The target, ribose 5-phosphate isomerase from Clostridium (possibly just one domain of it): MYNADKYKKIIDIICSIKGIDENELCKILKDKDLKYLLFLFLKKYKCDNLERISRDFFINNKKVVNYNFRKAQEKLLINSQFREIYFEIEKEIEK

The starting binder, a nanobody of 113 residues: QVQLVESGGGLVQPGRSLRLSCAASGYTISGSLLAWYRQAPGKQRELVASILSVSLINYADSVKGRFTISRDNGKNTVYLQMNSLKPEDTAVYYCNVGARQYWGQGTQVTVSS

The predicted pose of the binder on its target:
Amino acid sequence: MYNADKYKKIIDIICSIKGIDENELCKILKDKDLKYLLFLFLKKYKCDNLERISRDFFINNKKVVNYNFRKAQEKLLINSQFREIYFEIEKEIEK
Amino acid sequence: QVQLVESGGGLVQPGRSLRLSCAASGYTISGSLLAWYRQAPGKQRELVASILSVSLINYADSVKGRFTISRDNGKNTVYLQMNSLKPEDTAVYYCNVGARQYWGQGTQVTVSS
């Protein structure tokens, strides 16, 4: 596995879990857990540039991205079920 | 080379059952995100069911309680059990692995009296 851009793969996996169509990406933001998983993985794989996020999710403020990332990290620490979901998605990304 | 071969489609009367199978080669389904999609003529492809390795399972609202996705890791095969079929379920059903990356050729399901 070479160091490839993971942005599209992360979005495809999250969309496939809940049946979100590729033309409906903003629905990810309506599900708090999917939104948290999105920001966790975009940060993890360094795919969190504001240009892409603003284009696909209409979020133009880096403070919003950072806030959601911190809230997602908090949930990852305290919620074991959310952590297991995170690890399963991480495994799929790494394939 | 990844290959997905769907089978089990056909013509059935409303209220009947079918079981779709998708045999994978070149891709290990154990621990993988697996999905079934369907596409009716003139309509967009839609997710029917998905399953991740820890039993995170999602179903389209229109099929909840009637359809069940499952896997057999020993046969490297994913299944879709379709009960209480309705004319609205008529579509080509596609197996998907790798989060929309690899697709089968599709199998036709027709529900008609």
């Amino acid at each position: 596995m070479y160091n490839a851009d993971k942005y599209k793969k992360i979005i495809d996996i999250i969309c496939s879990i809940k049946g979100i169509d590729e033309n409906e990406l903003c629905k990810i933001l309506k599900d708090k857990d999917l939104k948290y998983l999105l920001f966790l993985f975009l940060k993890k794989y360094k795919c969190d540039n504001l240009e892409r996020i603003s284009r696909d999710f209409f979020i133009n403020n880096k403070k919003v991205v950072n806030y959601n990332f911190r809230k997602a990290q908090e949930k990852l620490l305290i919620n074991s079920q959310f952590r297991e979901i995170y690890f399963e998605i991480e495994k799929e990304i790494e394939k | 080379q990844v290959q997905l071969v769907e089978s089990g489609g056909g013509l059935v009367q409303p209220g009947r059952s079918l079981r779709l199978s998708c045999a994978a080669s070149g891709y290990t389904i154990s621990g993988s995100l697996l999905a079934w999609y369907r596409q009716a003529p003139g309509k967009q492809r839609e997710l029917v069911a998905s399953i991740l390795s820890v039993s995170l399972i999602n179903y389209a609202d229109s099929v909840k309680g009637r359809f069940t996705i499952s896997r057999d890791n020993g046969k490297n095969t994913v299944y879709l059990q379709m009960n209480s079929l309705k004319p609205e379920d008529t579509a080509v059903y596609y197996c998907n692995v790798g989060a929309r990356q690899y697709w089968g050729q599709g199998t036709q399901v027709t529900v008609s009296s």

The site was mostly helical. On the target, the greasy side chains of I13, I17, I85 and I89 lay among charged ones, including D12, K18, E22, E84, E88, E92 and K95. The nanobody met this surface with its three binding loops, CDR1, CDR2 and CDR3, and with its framework residue L47. Residues are numbered sequentially along each chain, without an antibody numbering scheme.

All the structures and outcomes here were computed, and none was measured. Each mutant was made from the best design so far, the baseline, and compared with it.

Let's talk about G31->S/V54->K. The pair made no real difference to predicted binding. Binder residue 31, in CDR1, hydrogen-bonded to the target's K95 through its backbone, which serine did just as glycine had. Residue 54, in CDR2, had no lasting contact with the target as either valine or lysine. Neither substitution was kept.

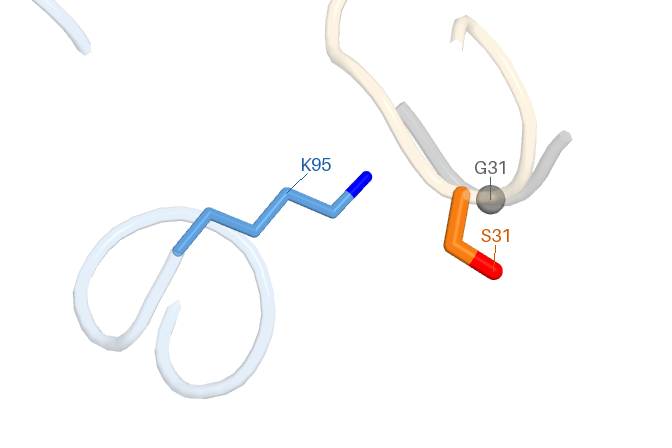
G31->S beside the target's K95, with the old side chain in gray, the new one in orange and target residues in blue. Dashes in these pictures mark polar contacts in a single prediction; the discussion ignores those that don't recur across predictions.

When L56->V was introduced, the modelled complex was about as tight as before. This CDR2 leucine had rested against the target's I17 and I85, and the shorter valine reached only I85. Elsewhere, the binder's L33 lost touch with the target's E92, while its L47 picked up the target's K18 and its S55 formed a hydrogen bond to the target's E84. The gains may have offset the losses, and the baseline stayed as it was.

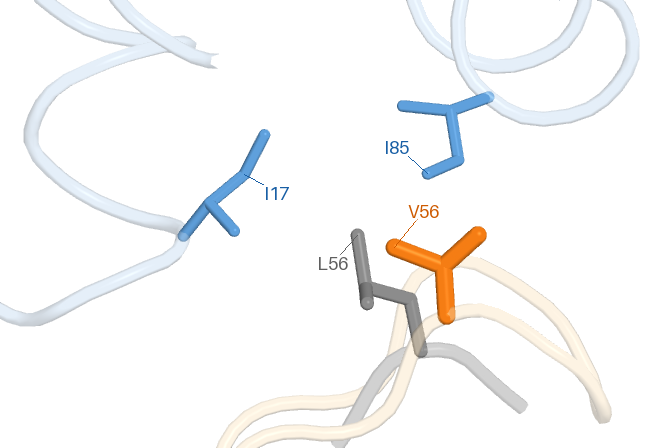
L56->V with the target's I17 and I85.

Compared with the baseline, the binder carrying A99->Y showed a loss of predicted affinity. The small CDR3 alanine had nestled against the target's D12 and I13. With tyrosine, the binder could not be placed reliably, so there were no new contacts to read. A large aromatic ring plausibly needed more room than the helix left it.

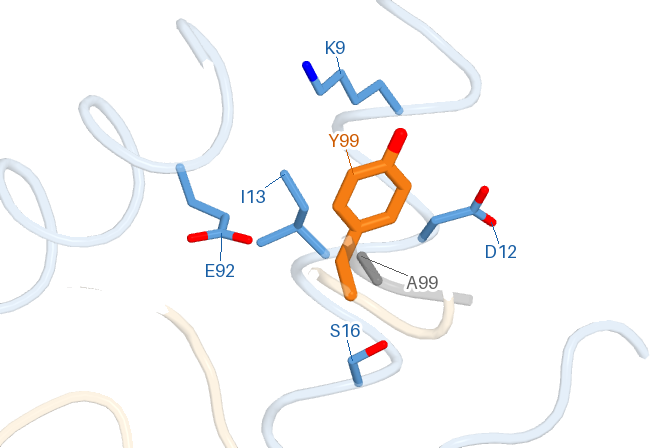
A99->Y among the target's K9, D12, I13, S16 and E92.

In this binder, L56->W/N58->L sharply reduced predicted binding. The two CDR2 residues had flanked the target's I17, with L56 also touching its I85 and N58 its K18. The mutant had no trustworthy binding position. Tryptophan may have been too bulky, or leucine a poor substitute for a polar side chain beside a lysine, but the two effects could not be separated.

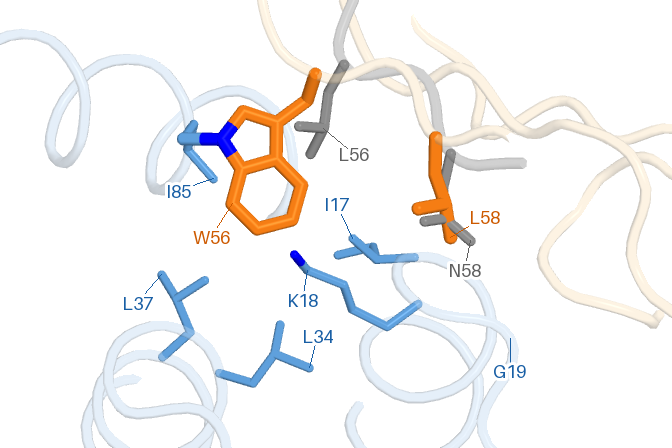
L56->W/N58->L near the target's I17, K18, G19 and I85.

Let's talk about S32->N. It was predicted to hurt binding. The CDR1 serine had made a hydrogen bond to the target's K95, and with asparagine the arrangement of the complex became uncertain. Asparagine can form hydrogen bonds too, so the trouble may have been its greater size or the different placement of its polar atoms.

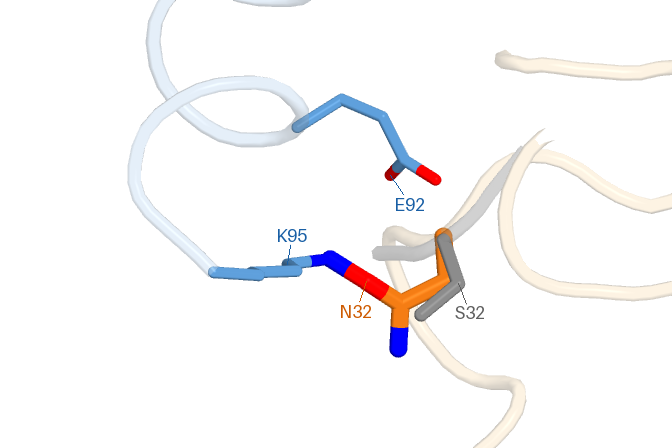
S32->N with the target's E92 and K95.

When Y27->V/A99->L was introduced, the modelled complex was much weaker. Y27, in CDR1, had only grazed the target's E92 and K95, whereas A99 sat directly against its D12 and I13. No dependable structure emerged for the mutant. Crowding at position 99 would fit the tyrosine result, though removing the ring at 27 could also have unsettled CDR1.

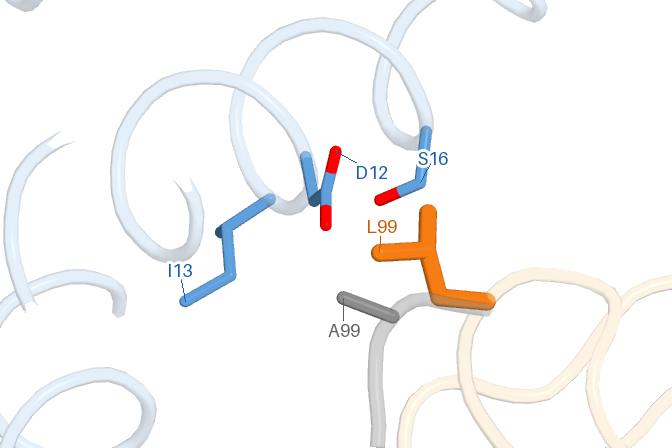
A99->L against the target's D12, I13 and S16.

Relative to the baseline, the binder carrying G31->S/N58->Y showed a gain in predicted affinity. S31 preserved the backbone hydrogen bond to the target's K95. Y58 lay against the target's K18, where asparagine had touched both I17 and K18. The binder's L47 also reached that lysine, while its L33 lost contact with the target's E92.

An aromatic ring makes a good surface for the long stem of a lysine. Since G31->S had been part of a neutral pair earlier, tyrosine was the likelier contributor, although it was never tried alone. Both substitutions went into the new baseline.

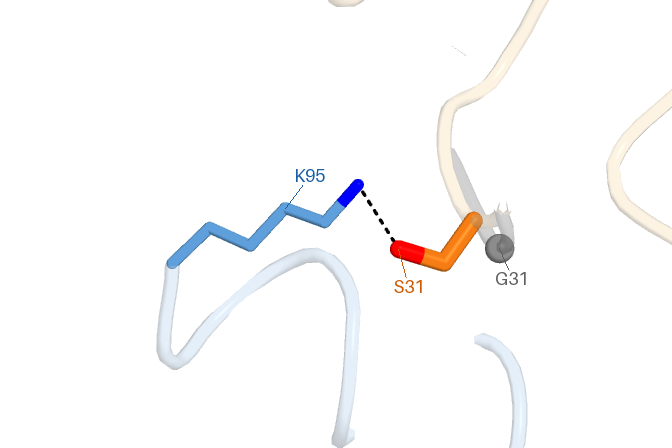
G31->S next to the target's K95.

In this binder, A99->V reduced predicted binding. The baseline's alanine leaned on the target's I13, and the valine version could not be positioned with any certainty. Valine adds just two methyl groups, but it branches right next to the backbone. Even that seemed more than this spot could hold.

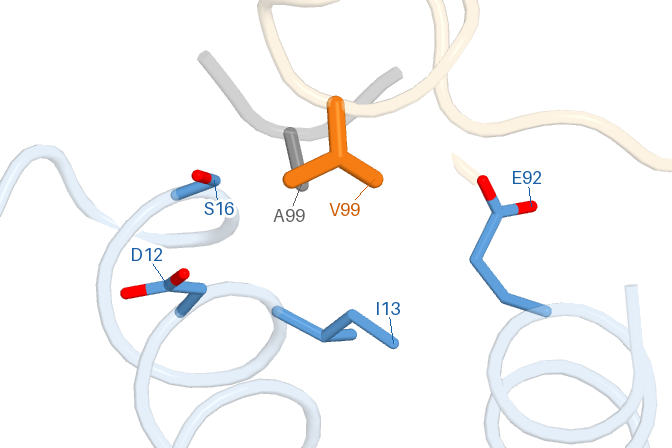
A99->V with the target's D12, I13, S16 and E92.

Let's talk about L56->H. It was predicted to help binding. Leucine had touched the target's I17 and I85. Histidine gave up I17, stayed against I85, reached E84 and formed a hydrogen bond to E88. A ring with polar nitrogens plausibly suited this border between an isoleucine and two glutamates better than a purely greasy side chain did.

The rest of the interface adjusted too. The binder's L33 regained the target's E92, its L47 moved from the target's K18 to S16, and its S50 switched its hydrogen bond from the target's I17 backbone to that of S16. H56 joined the baseline.

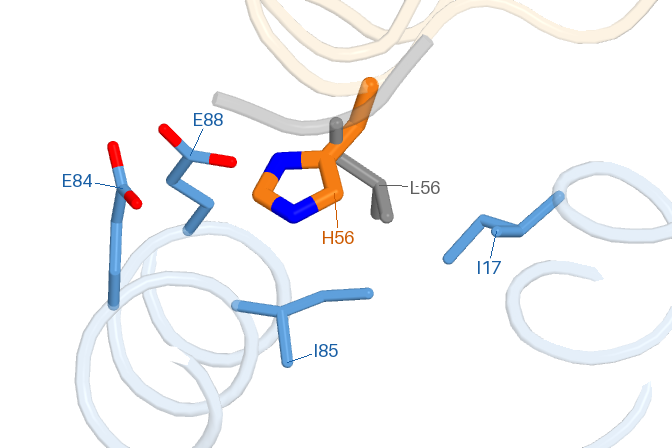
L56->H among the target's I17, E84, I85 and E88.

When S55->R/R100->L was introduced, the modelled complex was far weaker. S55, in CDR2, had hydrogen-bonded to the target's E84. R100, in CDR3, had lain along the target's D12 and E22, forming a salt bridge with D12. The mutant's placement was unreliable. Leucine has no charge to offer two acidic residues, which made it a natural suspect, but this pair alone could not settle the matter.

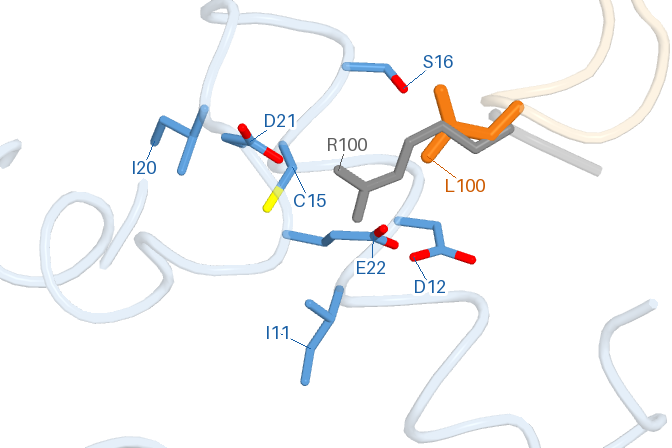
R100->L near the target's D12, C15, S16 and E22.

Against the baseline, the binder carrying R100->T showed a large loss of predicted affinity, and no convincing complex was found. This time the arginine that bridged to the target's D12 and touched its E22 was the only residue changed. Threonine is polar but short and neutral, so the result suggested that this acidic patch called for reach, positive charge or both.

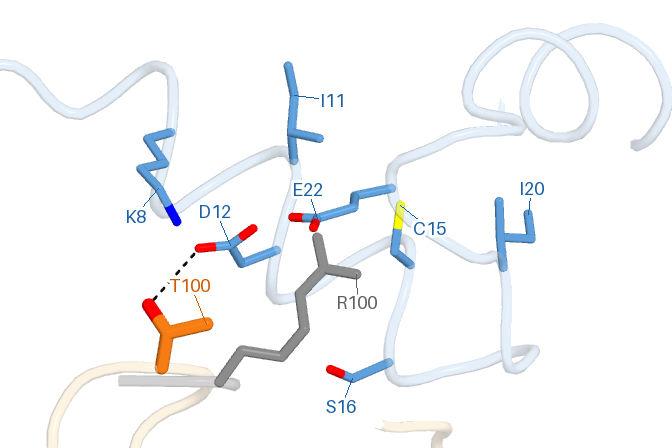
R100->T near the target's D12, C15, S16 and E22.

In this binder, G98->R/Q101->E greatly reduced predicted binding. Both CDR3 residues had been on the fringe of the interface, G98 just brushing the target's E92 and Q101 its K9. On paper, each new charge complemented its neighbor, yet the binder no longer settled into a credible position. The old contacts did not explain this. Replacing a flexible glycine with a long side chain may have disturbed the loop.

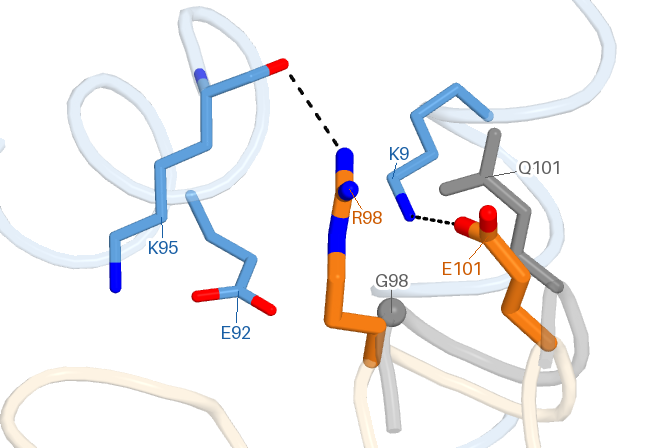
G98->R/Q101->E with the target's K9, E92 and K95.

Let's talk about S50->V/A99->G. The pair was predicted to hurt binding badly. S50, in CDR2, had hydrogen-bonded to the backbone of the target's S16, something a valine side chain cannot do. Glycine at 99 removed the methyl group that had met the target's D12 and I13. Either loss could have mattered, and the modelled complex was too uncertain to say which.

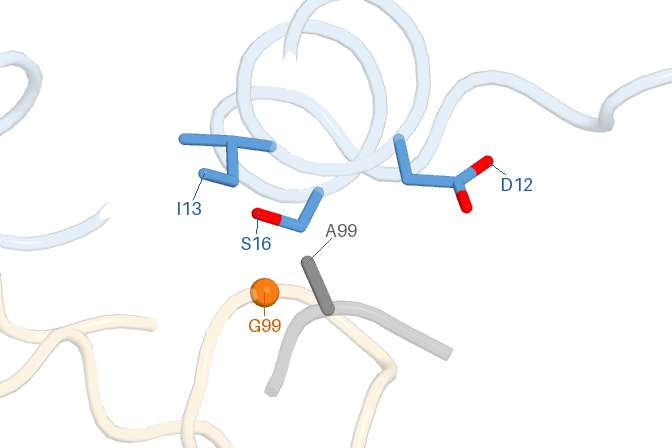
A99->G beside the target's D12, I13 and S16.

When S32->G/S53->Y was introduced, the modelled complex was considerably weaker. G32 lost serine's hydrogen bond to the target's K95 and only skimmed K95 and E92. In CDR2, Y53 leaned on the target's E88 without the hydrogen bond that serine had made to it.

The binder's H56 also lost its bond to the target's E88, and its S50 the bond to the target's S16 backbone. Its L52 gained the target's I89, and its L47 shifted from the target's S16 to K18. The new packing apparently did not make up for the missing hydrogen bonds.

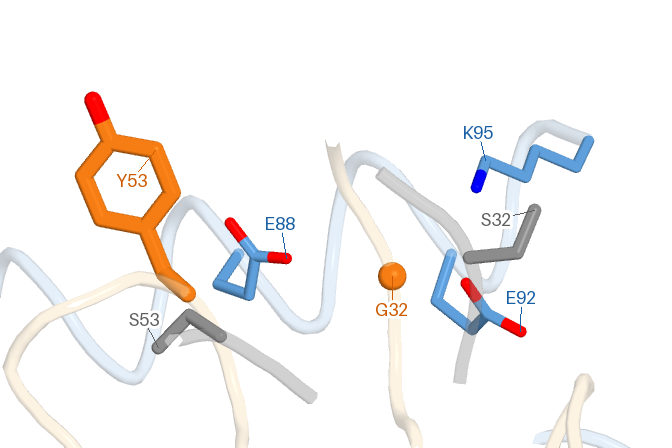
S32->G/S53->Y with the target's E88, E92 and K95.

Compared with the baseline, the binder carrying L52->F/A99->D showed a steep drop in predicted affinity. L52, in CDR2, had fitted against the target's I17 and E88, and A99 against its D12 and I13. The mutant's docking was too doubtful to interpret. Aspartate would have put a negative charge beside the target's D12, and phenylalanine may have overfilled the leucine's space.

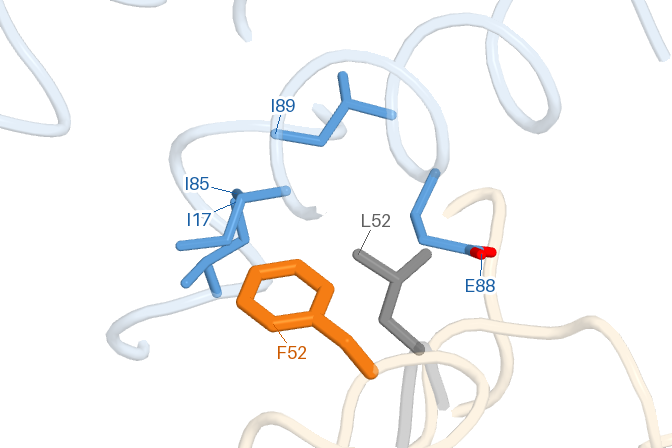
L52->F among the target's I17, I85, E88 and I89.

In this binder, S55->R/R100->K boosted predicted binding. R55 replaced serine's hydrogen bond to the target's E84 with a salt bridge. K100 gave up arginine's bridge to the target's D12 and formed one with E22 instead. The binder's L47 lost contact with the target's G19.

The same R55 had fared very poorly alongside L100, which supported the idea that position 100 needed a long, positive side chain. How the gain was divided between R55 and K100 remained unknown. Both were carried into the baseline.

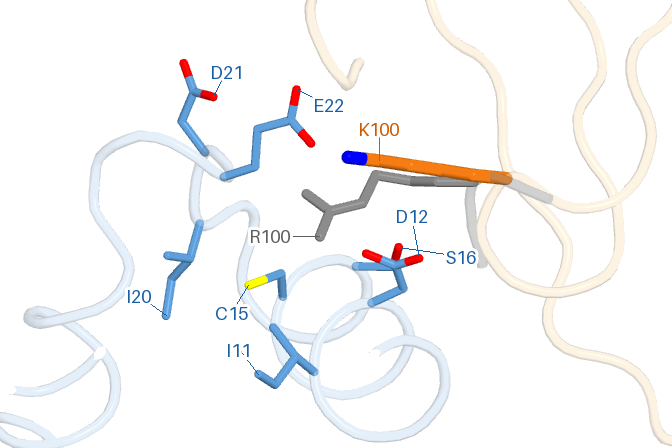
R100->K near the target's D12, C15, S16 and E22.

Let's talk about L33->V. It was predicted to do serious harm to binding. This CDR1 leucine had pressed against the target's I13 and E92, with a backbone hydrogen bond to E92. Valine lost that bond and made only glancing contact with the target's I13, S16 and E92.

Although the binder's L47 regained the target's G19, its L52 came away from the target's I17 and its K100 lost the salt bridge to the target's E22. With losses in all three loops, leucine's extra reach seemed to help seat the whole nanobody.

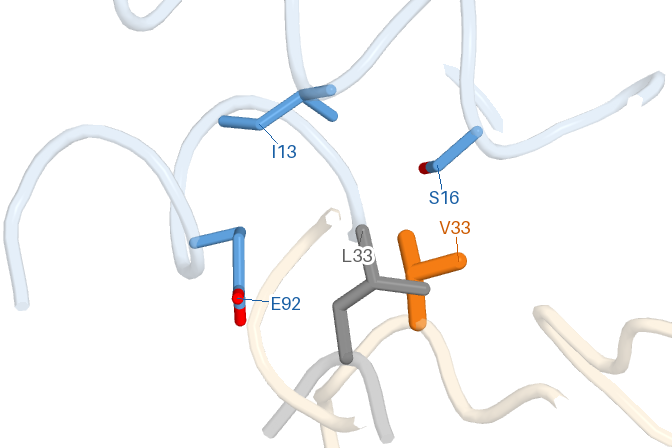
L33->V with the target's I13, S16 and E92.

When S32->E/L52->I was introduced, the modelled complex was much weaker. E32 formed a salt bridge with the target's K95 in place of serine's hydrogen bond, but it also came close to the target's E92, a like charge. I52 still touched the target's E88 but no longer its I17.

The binder's L33 slid off the target's I13 and E92 onto S16, and its L47 left the target's S16 for K18 and G19. Charge repulsion, isoleucine's different branching or both may have displaced the binder, and the baseline was retained.

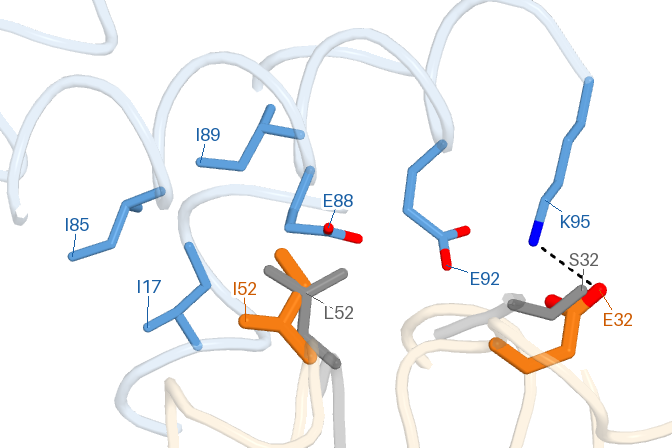
S32->E/L52->I with the target's I17, E88, E92 and K95 among the residues drawn.

The best design overall carried G31->S/S55->R/L56->H/N58->Y/R100->K: QVQLVESGGGLVQPGRSLRLSCAASGYTISSSLLAWYRQAPGKQRELVASILSVRHIYYADSVKGRFTISRDNGKNTVYLQMNSLKPEDTAVYYCNVGAKQYWGQGTQVTVSS

Its predicted binding was far better than the starting nanobody's, though its modelled interface was only moderately certain. In that model, the binder's Y58 lay across the target's I17, K18 and G19, and its H56 rested on the target's I85 without the earlier hydrogen bond to E88.

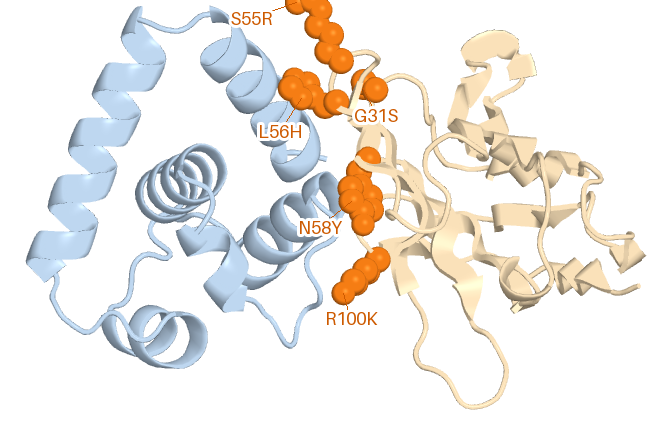
The whole final complex, with the target in pale blue, the binder in pale orange and the side chains that differ from the start as orange spheres.

For this target, the predictions favored a closely fitted greasy center. That meant leucine at binder position 33, against the target's I13 and E92, and alanine at 99, against its D12 and I13. Leucine also remained the choice at 52, against the target's I17 and E88, though its replacements were only tried in pairs.

Around that center, they favored polar side chains matched to their neighbors. The binder's serines at 32, 50 and 53 supplied hydrogen bonds to the target's K95, S16 backbone and E88, with the clearest evidence at 32. Histidine suited position 56, where the target's I85 met acidic residues, and tyrosine appeared to suit 58, over the target's K18. Long, positive side chains were preferred at 100, facing the target's D12 and E22, and probably at 55, facing its E84.

The predictions argued against enlarging binder residue 99, shortening 33, or putting a neutral side chain at 100. They also gave reason to be wary of adding charges that suit one neighbor while ignoring the rest: a new salt bridge to the target's K95 came with a like charge beside its E92, in a mutant that fared much worse.